Q: The target is an LptE family protein from Cytophagales: MTINNFTLQTAGGPANLPLDLTERLKEYYQRYTNLKVIPSGGDLVLEGAIAGYDLVAVAPTATDQAGLNRLQITVQVRFTNNKDDTKSFEQPFSFYQDFPQNQTLSQNESRLVPKILDQIILDVFNKTAADW

The starting binder is a nanobody: QVQLVESVGGLVQPGDSLRLSCAASGPFFKIDDTAWFRQVPGKEREFVSHINFVLITKYADSVEGRFTISRDSAKRTVYLQMNTLAPEDTAAYYCAATLSEVESGTSLEDYDSWGQGTLVTVSS

Modelled complex:
Amino acid sequence: MTINNFTLQTAGGPANLPLDLTERLKEYYQRYTNLKVIPSGGDLVLEGAIAGYDLVAVAPTATDQAGLNRLQITVQVRFTNNKDDTKSFEQPFSFYQDFPQNQTLSQNESRLVPKILDQIILDVFNKTAADW
Amino acid sequence: QVQLVESVGGLVQPGDSLRLSCAASGPFFKIDDTAWFRQVPGKEREFVSHINFVLITKYADSVEGRFTISRDSAKRTVYLQMNTLAPEDTAAYYCAATLSEVESGTSLEDYDSWGQGTLVTVSS
Repeated sequence: MTINNFTLQTAGGPANLPLDLTERLKEYYQRYTNLKVIPSGGDLVLEGAIAGYDLVAVAPTATDQAGLNRLQITVQVRFTNNKDDTKSFEQPFSFYQDFPQNQTLSQNESRLVPKILDQIILDVFNKTAADW
Repeated sequence: QVQLVESVGGLVQPGDSLRLSCAASGPFFKIDDTAWFRQVPGKEREFVSHINFVLITKYADSVEGRFTISRDSAKRTVYLQMNTLAPEDTAAYYCAATLSEVESGTSLEDYDSWGQGTLVTVSS
């Protein structure tokens, strides 16, 4: 399996976000599969870009008077199976974490980004592993 | 080998909209870049729009803001939405694709596979 470096295709987010995602993906596949992660020429290829890094306000619910901020990350992924193209796909994956609106993104970013990436990585892994 | 088939074009009035599709057969998920070019009789093919597999787009200045390129991997199809059509948009439209990463995506030489073309006529 080859995991090509992810790129940054959005204006927001930490500069190291694509590299961090790439390295976490490599570690996840190495830990949870018998697949060899190789620099190039893999029968399976995983690649893509950080397509979104969005901060939006979430309206309070009737039972919760405090509003929330939502950090959402979207990753555009291509998975290529060179042995069976019917298992290849291109798909966005996104996840979010909320934090209190009285806090800044910079106060929460280092805590929340890893949680968001871990879920995106799990979703990507499950999509690629659906048939083994 | 990638094979490309454009949708049927048409005859429209100025200000109308038209959507072209380019269906790809073969190894769609190996396609890095797809583009639309157009050709007015007696001229060379000129760049219209480009999209890569991570959905970065480029447009010729003459169509930016009016045309939108999109990629639907589930349908293995690339679209060109053409809005606010004018008589100068009359041309044969060609879909193009390549399996190689391209530097600009705006040159004819960047692409290895071509559709047969479809005629779009905007009445004057």

How does it sit?

A: Mainly against the target's strands. Numbering each chain sequentially, binder F29 in CDR1 rests on target S88, F89 and E90, while F29, I31 and D32 all engage target R78. In CDR2, F53, V54 and I56 cover target E47, R78, G48, A49 and Q9. Framework R71 and R76 form salt bridges with target E90 and D85, respectively. Every structure and outcome here is computed, not measured.

Q: The first mutant is F53→L in CDR2, where the ring lies against target E47 and R78. Could it boost affinity?

A: No, predicted binding falls sharply, and the mutant has no reliable placement. Leucine is still hydrophobic, but probably cannot replace a flat aromatic face against those long side chains.

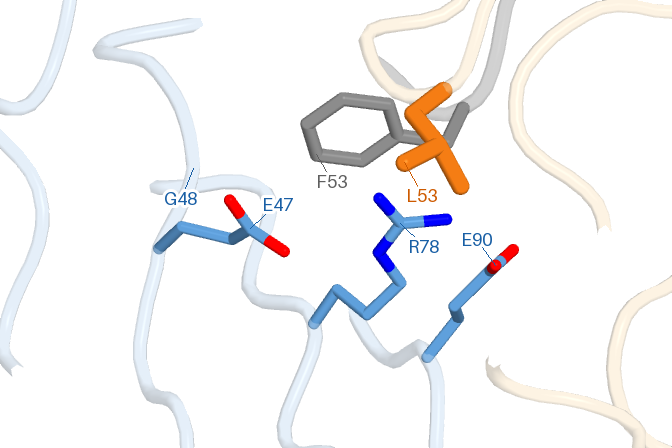
F53→L overlaid on the earlier pose near target E47, G48, R78 and E90, with the old side chain gray, the new one orange and target residues blue. The close-ups each come from a single predicted structure, whose polar contacts are dashed; the discussion ignores those that don't recur across predictions.

Q: Take K30→W and I31→E in CDR1 with I56→H in CDR2. K30 grazes target R78, T80 and N82, I31 makes a backbone hydrogen bond to R78, and I56 touches Q9. Could these tighten the hold?

A: No, the modelled hold is far looser, with no dependable pose. Added bulk or charge may disturb the loops, but no single change can be blamed.

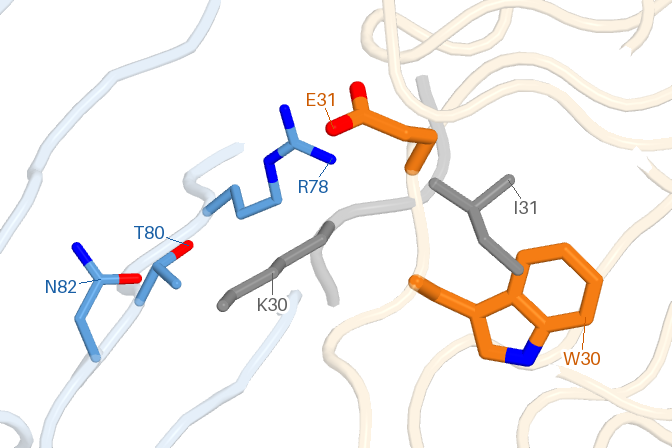
K30→W and I31→E overlaid on the earlier pose near target R78, T80 and N82.

Q: L99 in CDR3 has no steady contact with the target. Is L99→I likely to be harmful?

A: No, it is predicted to be beneficial and enters the working design. I99 makes no steady contact either, so the interface does not explain the gain.

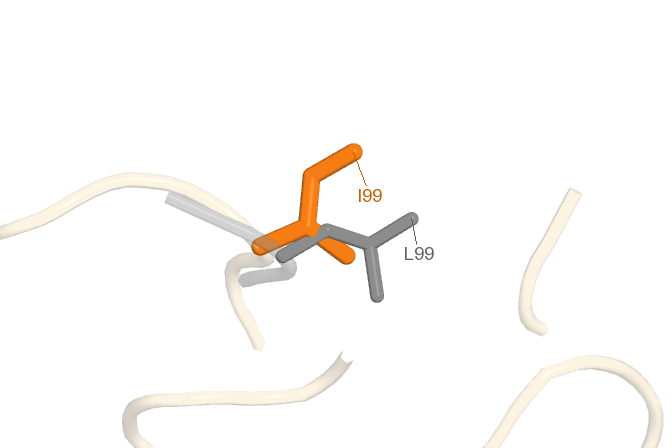
L99→I, with no target residue close enough to be drawn.

Q: Consider F29→I, V54→I and I56→S. F29 hydrogen-bonds to target R78 through backbone and covers S88, F89 and E90; V54 meets Q9, G48 and A49; I56 meets Q9. Is binding unchanged?

A: No, computed binding drops steeply and the pose becomes uncertain. Losing the ring at 29 could matter, though both CDR2 contacts are altered too.

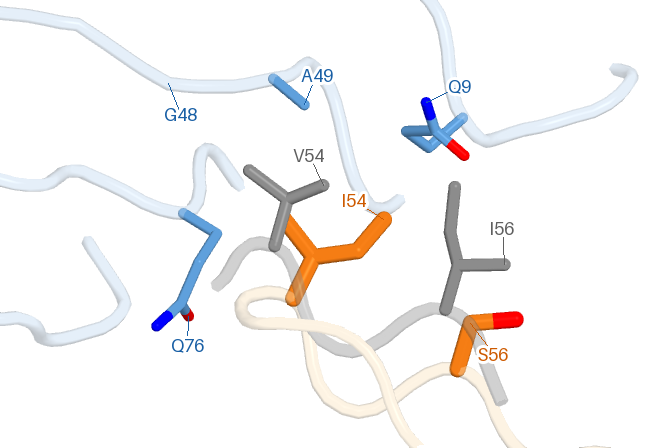
V54→I and I56→S near target Q9, G48, A49 and Q76.

Q: Does V54→S alone, at that contact with target Q9, G48 and A49, make the association less stable?

A: Yes, much less stable in the prediction, which finds no convincing pose. Glycine and alanine offer a largely nonpolar patch that valine probably fits closely. Serine would cover less of it and bring a hydroxyl that needs a partner.

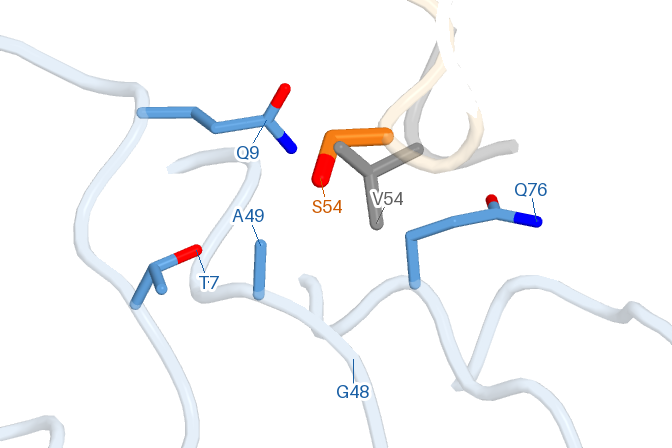
V54→S overlaid on the earlier pose near target T7, Q9, G48, A49 and Q76.

Q: G26 in CDR1 has no steady target contact, V54 covers target Q9, G48 and A49, and I56 touches Q9. Would binding be better or worse after G26→D, V54→A and I56→V?

A: Far worse, the prediction suggests, with no trustworthy placement. Trimming both CDR2 side chains may leave a gap, and replacing glycine may restrict CDR1. Their effects cannot be separated.

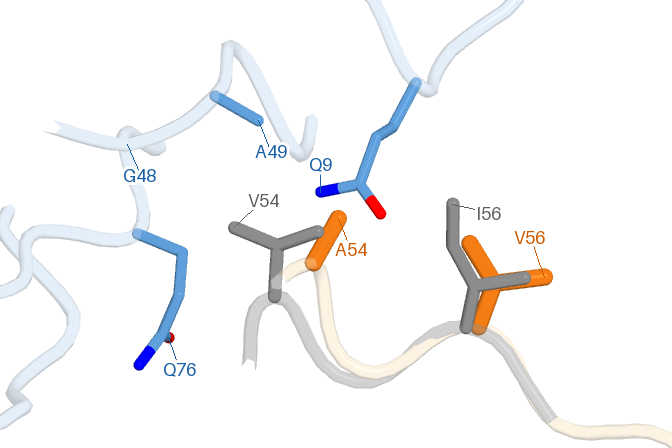
V54→A and I56→V overlaid on the earlier pose near target Q9, G48, A49 and Q76.

Q: Could I31→N, F53→Y and V54→L boost affinity? They involve the backbone bond to target R78, the ring against E47 and R78, and the contact with Q9, G48 and A49.

A: No, binding is expected to fall a long way, and the pose is unresolved. Tyrosine and leucine might crowd a close fit, but the asparagine could equally be responsible.

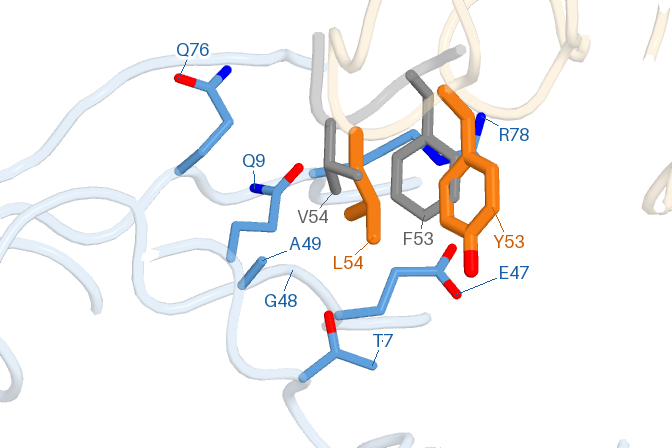
V54→L and F53→Y overlaid on the earlier pose near target Q9, E47, G48, A49, Q76 and R78.

Q: F28 in CDR1 only brushes target E90. Could F28→W give a tighter hold?

A: No, the predicted hold stays similar, so the working design keeps F28. Tryptophan also just brushes E90, while binder S73 gains a hydrogen bond to that glutamate. There seems to be room for a larger ring, with little to gain.

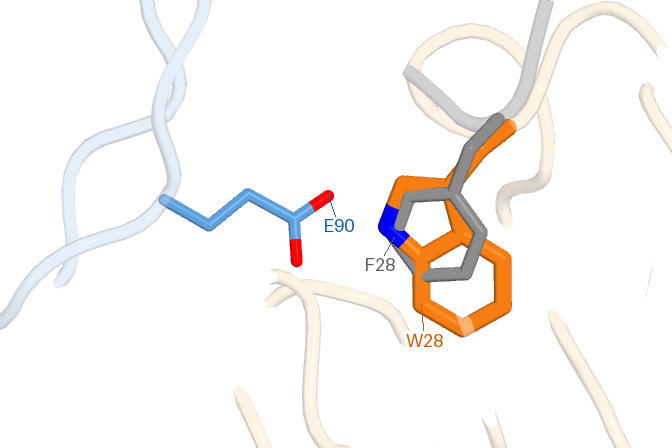
F28→W near target E90.

Q: D32 in CDR1 forms a salt bridge with target R78. Is D32→Y likely to be harmful?

A: No, it is predicted to be neutral, and D32 stays. Tyrosine makes only glancing contact with target E47 and R78, while binder F29 gains contact with R78 and a backbone hydrogen bond to T80. Either these compensate or the salt bridge contributes little.

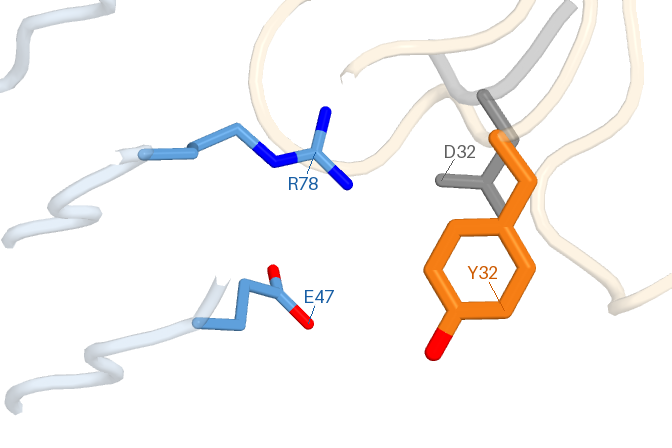
D32→Y near target E47 and R78.

Q: Does F29→H leave binding unchanged? The phenylalanine rests on target S88, F89 and E90, with a backbone bond to R78.

A: No, computed binding goes down. Histidine keeps the backbone bond and the contacts with S88 and F89 but loses E90. Its smaller, more polar ring probably covers this surface less well.

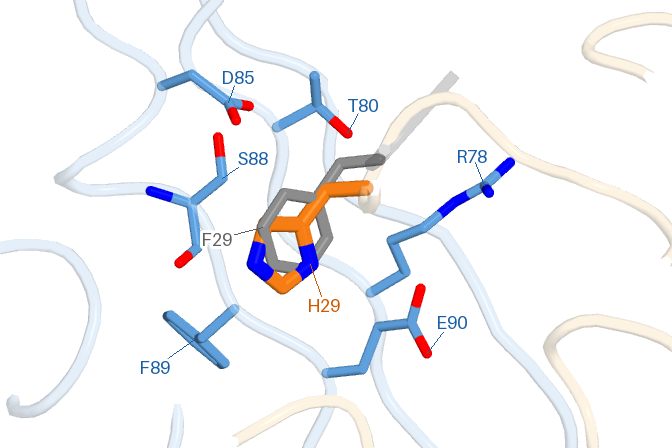
F29→H near target R78, T80, D85, S88, F89 and E90.

Q: D32 pairs with target R78, F53 lies against E47 and R78, and I56 touches Q9. Do D32→S, F53→K and I56→V make the association less stable?

A: Yes, predicted stability falls greatly, leaving no reliable pose. Lysine removes the ring and could put positive charge beside R78. That is a plausible cause, though this mutant does not isolate it.

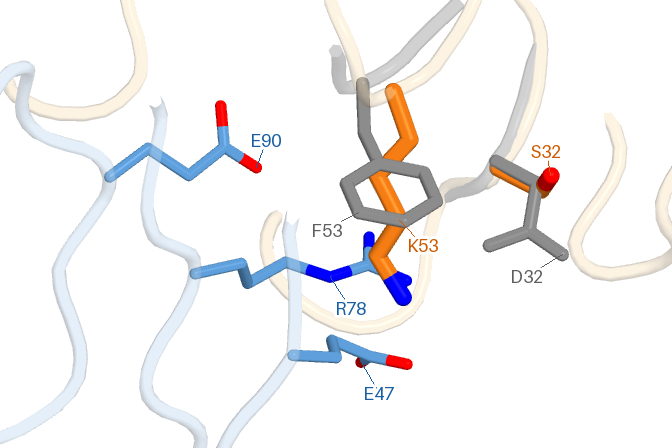
F53→K and D32→S overlaid on the earlier pose near target E47, R78 and E90.

Q: Would binding be better or worse after F28→I, at the residue that skims target E90?

A: Much worse, apparently: the prediction cannot place the binder with confidence. So faint a contact does not explain that. Since tryptophan is tolerated, an aromatic ring here may support the shape of CDR1.

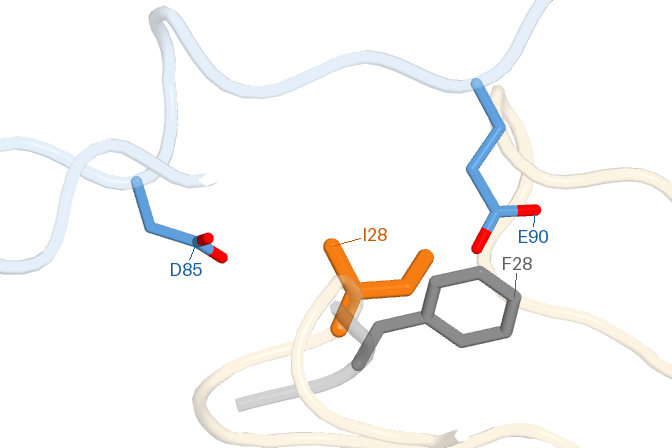
F28→I near target D85 and E90.

Q: I56 leans on target Q9, a loop residue. Could I56→P boost affinity?

A: No, modelled binding is greatly reduced and the pose is unclear. Proline restricts the backbone and lacks an amide hydrogen, so it may distort CDR2.

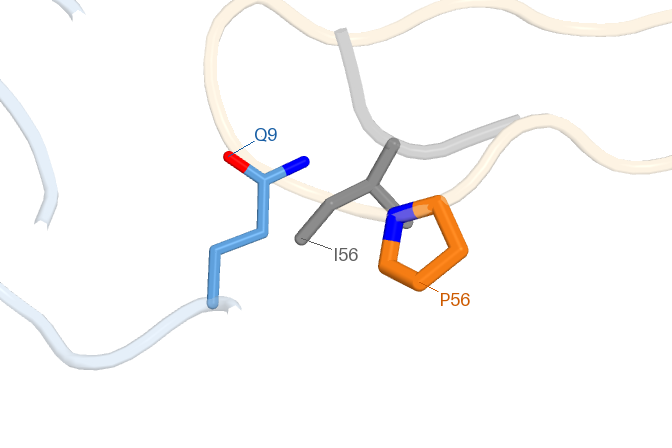
I56→P near target Q9.

Q: L55 in CDR2 rests against target Q76. Could L55→Y give a tighter hold?

A: Yes, the predicted hold is tighter, and Y55 joins I99 in the working design. Tyrosine keeps the Q76 contact and reaches target E90, both resting against it and hydrogen-bonding to it. A long ring tipped with a hydroxyl seems well suited to spanning these polar strand residues.

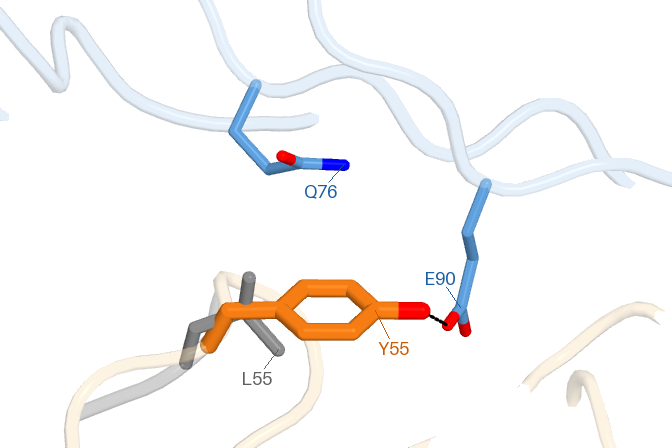
L55→Y near target Q76 and E90.

Q: K30 in CDR1 lightly touches target R78 and N82. Is K30→D likely to be harmful?

A: Yes, it is predicted to be very harmful, with no dependable pose. An acid near an arginine might look attractive, and the contacts do not explain the loss.

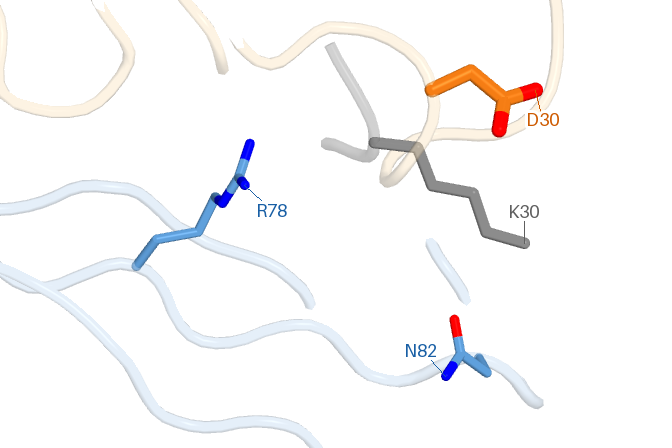
K30→D overlaid on the earlier pose near target R78 and N82.

Q: Now take K30→D with D33→T and I56→V. K30 grazes target R78 and N82, D33 in CDR1 has no steady contact, and I56 touches Q9. Is binding unchanged?

A: No, computed binding goes up, and all three enter the working design. D30, T33 and V56 have much the same contacts as their predecessors. Binder F29 gains contact with target T80, while D32 loses its salt bridge to R78. The effect of D30 evidently depends on its company. Removing the acid at 33 might offset adding one at 30, but no single change can take the credit.

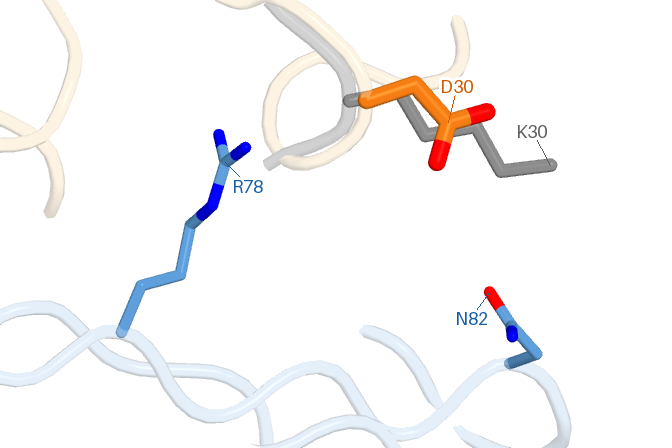
K30→D near target R78 and N82.

Q: F28 skims target R78 and E90. F29 keeps its backbone bond to R78 and lies against R78, T80, D85, S88, F89 and E90. V56 touches Q9. Do F28→D, F29→S and V56→H make the association less stable?

A: Yes, far less stable by prediction, with no convincing placement. Losing both CDR1 rings fits the earlier losses at these positions, although H56 may contribute.

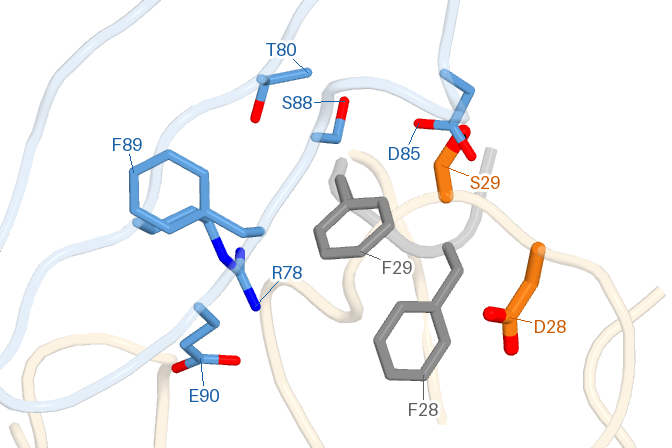
F29→S and F28→D near target R78, T80, D85, S88, F89 and E90.

Q: Which design comes out best overall?

A: The one carrying K30→D, D33→T, L55→Y, I56→V and L99→I. It is predicted to bind far better than the start, with moderate confidence in its interface.

Its sequence is: QVQLVESVGGLVQPGDSLRLSCAASGPFFDIDTTAWFRQVPGKEREFVSHINFVYVTKYADSVEGRFTISRDSAKRTVYLQMNTLAPEDTAAYYCAATISEVESGTSLEDYDSWGQGTLVTVSS

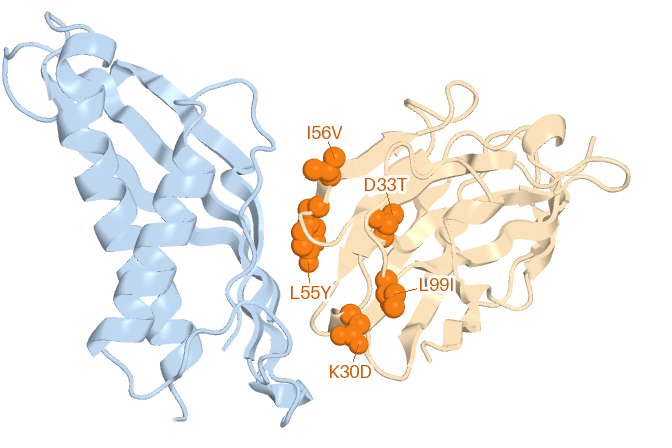
The whole final complex, with the target pale blue, the binder pale orange and side chains that differ from the start as orange spheres.

Q: What does this target want from a binder?

A: The predictions favor aromatic rings around target R78 and E90: F29 across the surface that includes T80, S88 and F89, F53 against E47 and R78, and Y55 linking Q76 to E90. They also favor valine at 54 over target G48 and A49, isoleucine or valine at 56 beside Q9, and an aromatic residue at 28 despite its faint contact.

The best design retains the backbone bonds from F29 and I31 to target R78, and the salt bridges from framework R71 and R76 to target E90 and D85, though those arginines are never varied. The salt bridge from binder D32 appears dispensable.

The predictions argue against leucine at 53, serine at 54, proline at 56, isoleucine at 28 and histidine at 29. They favor aspartate at 30 only alongside T33 and V56, and disfavor it as a lone change.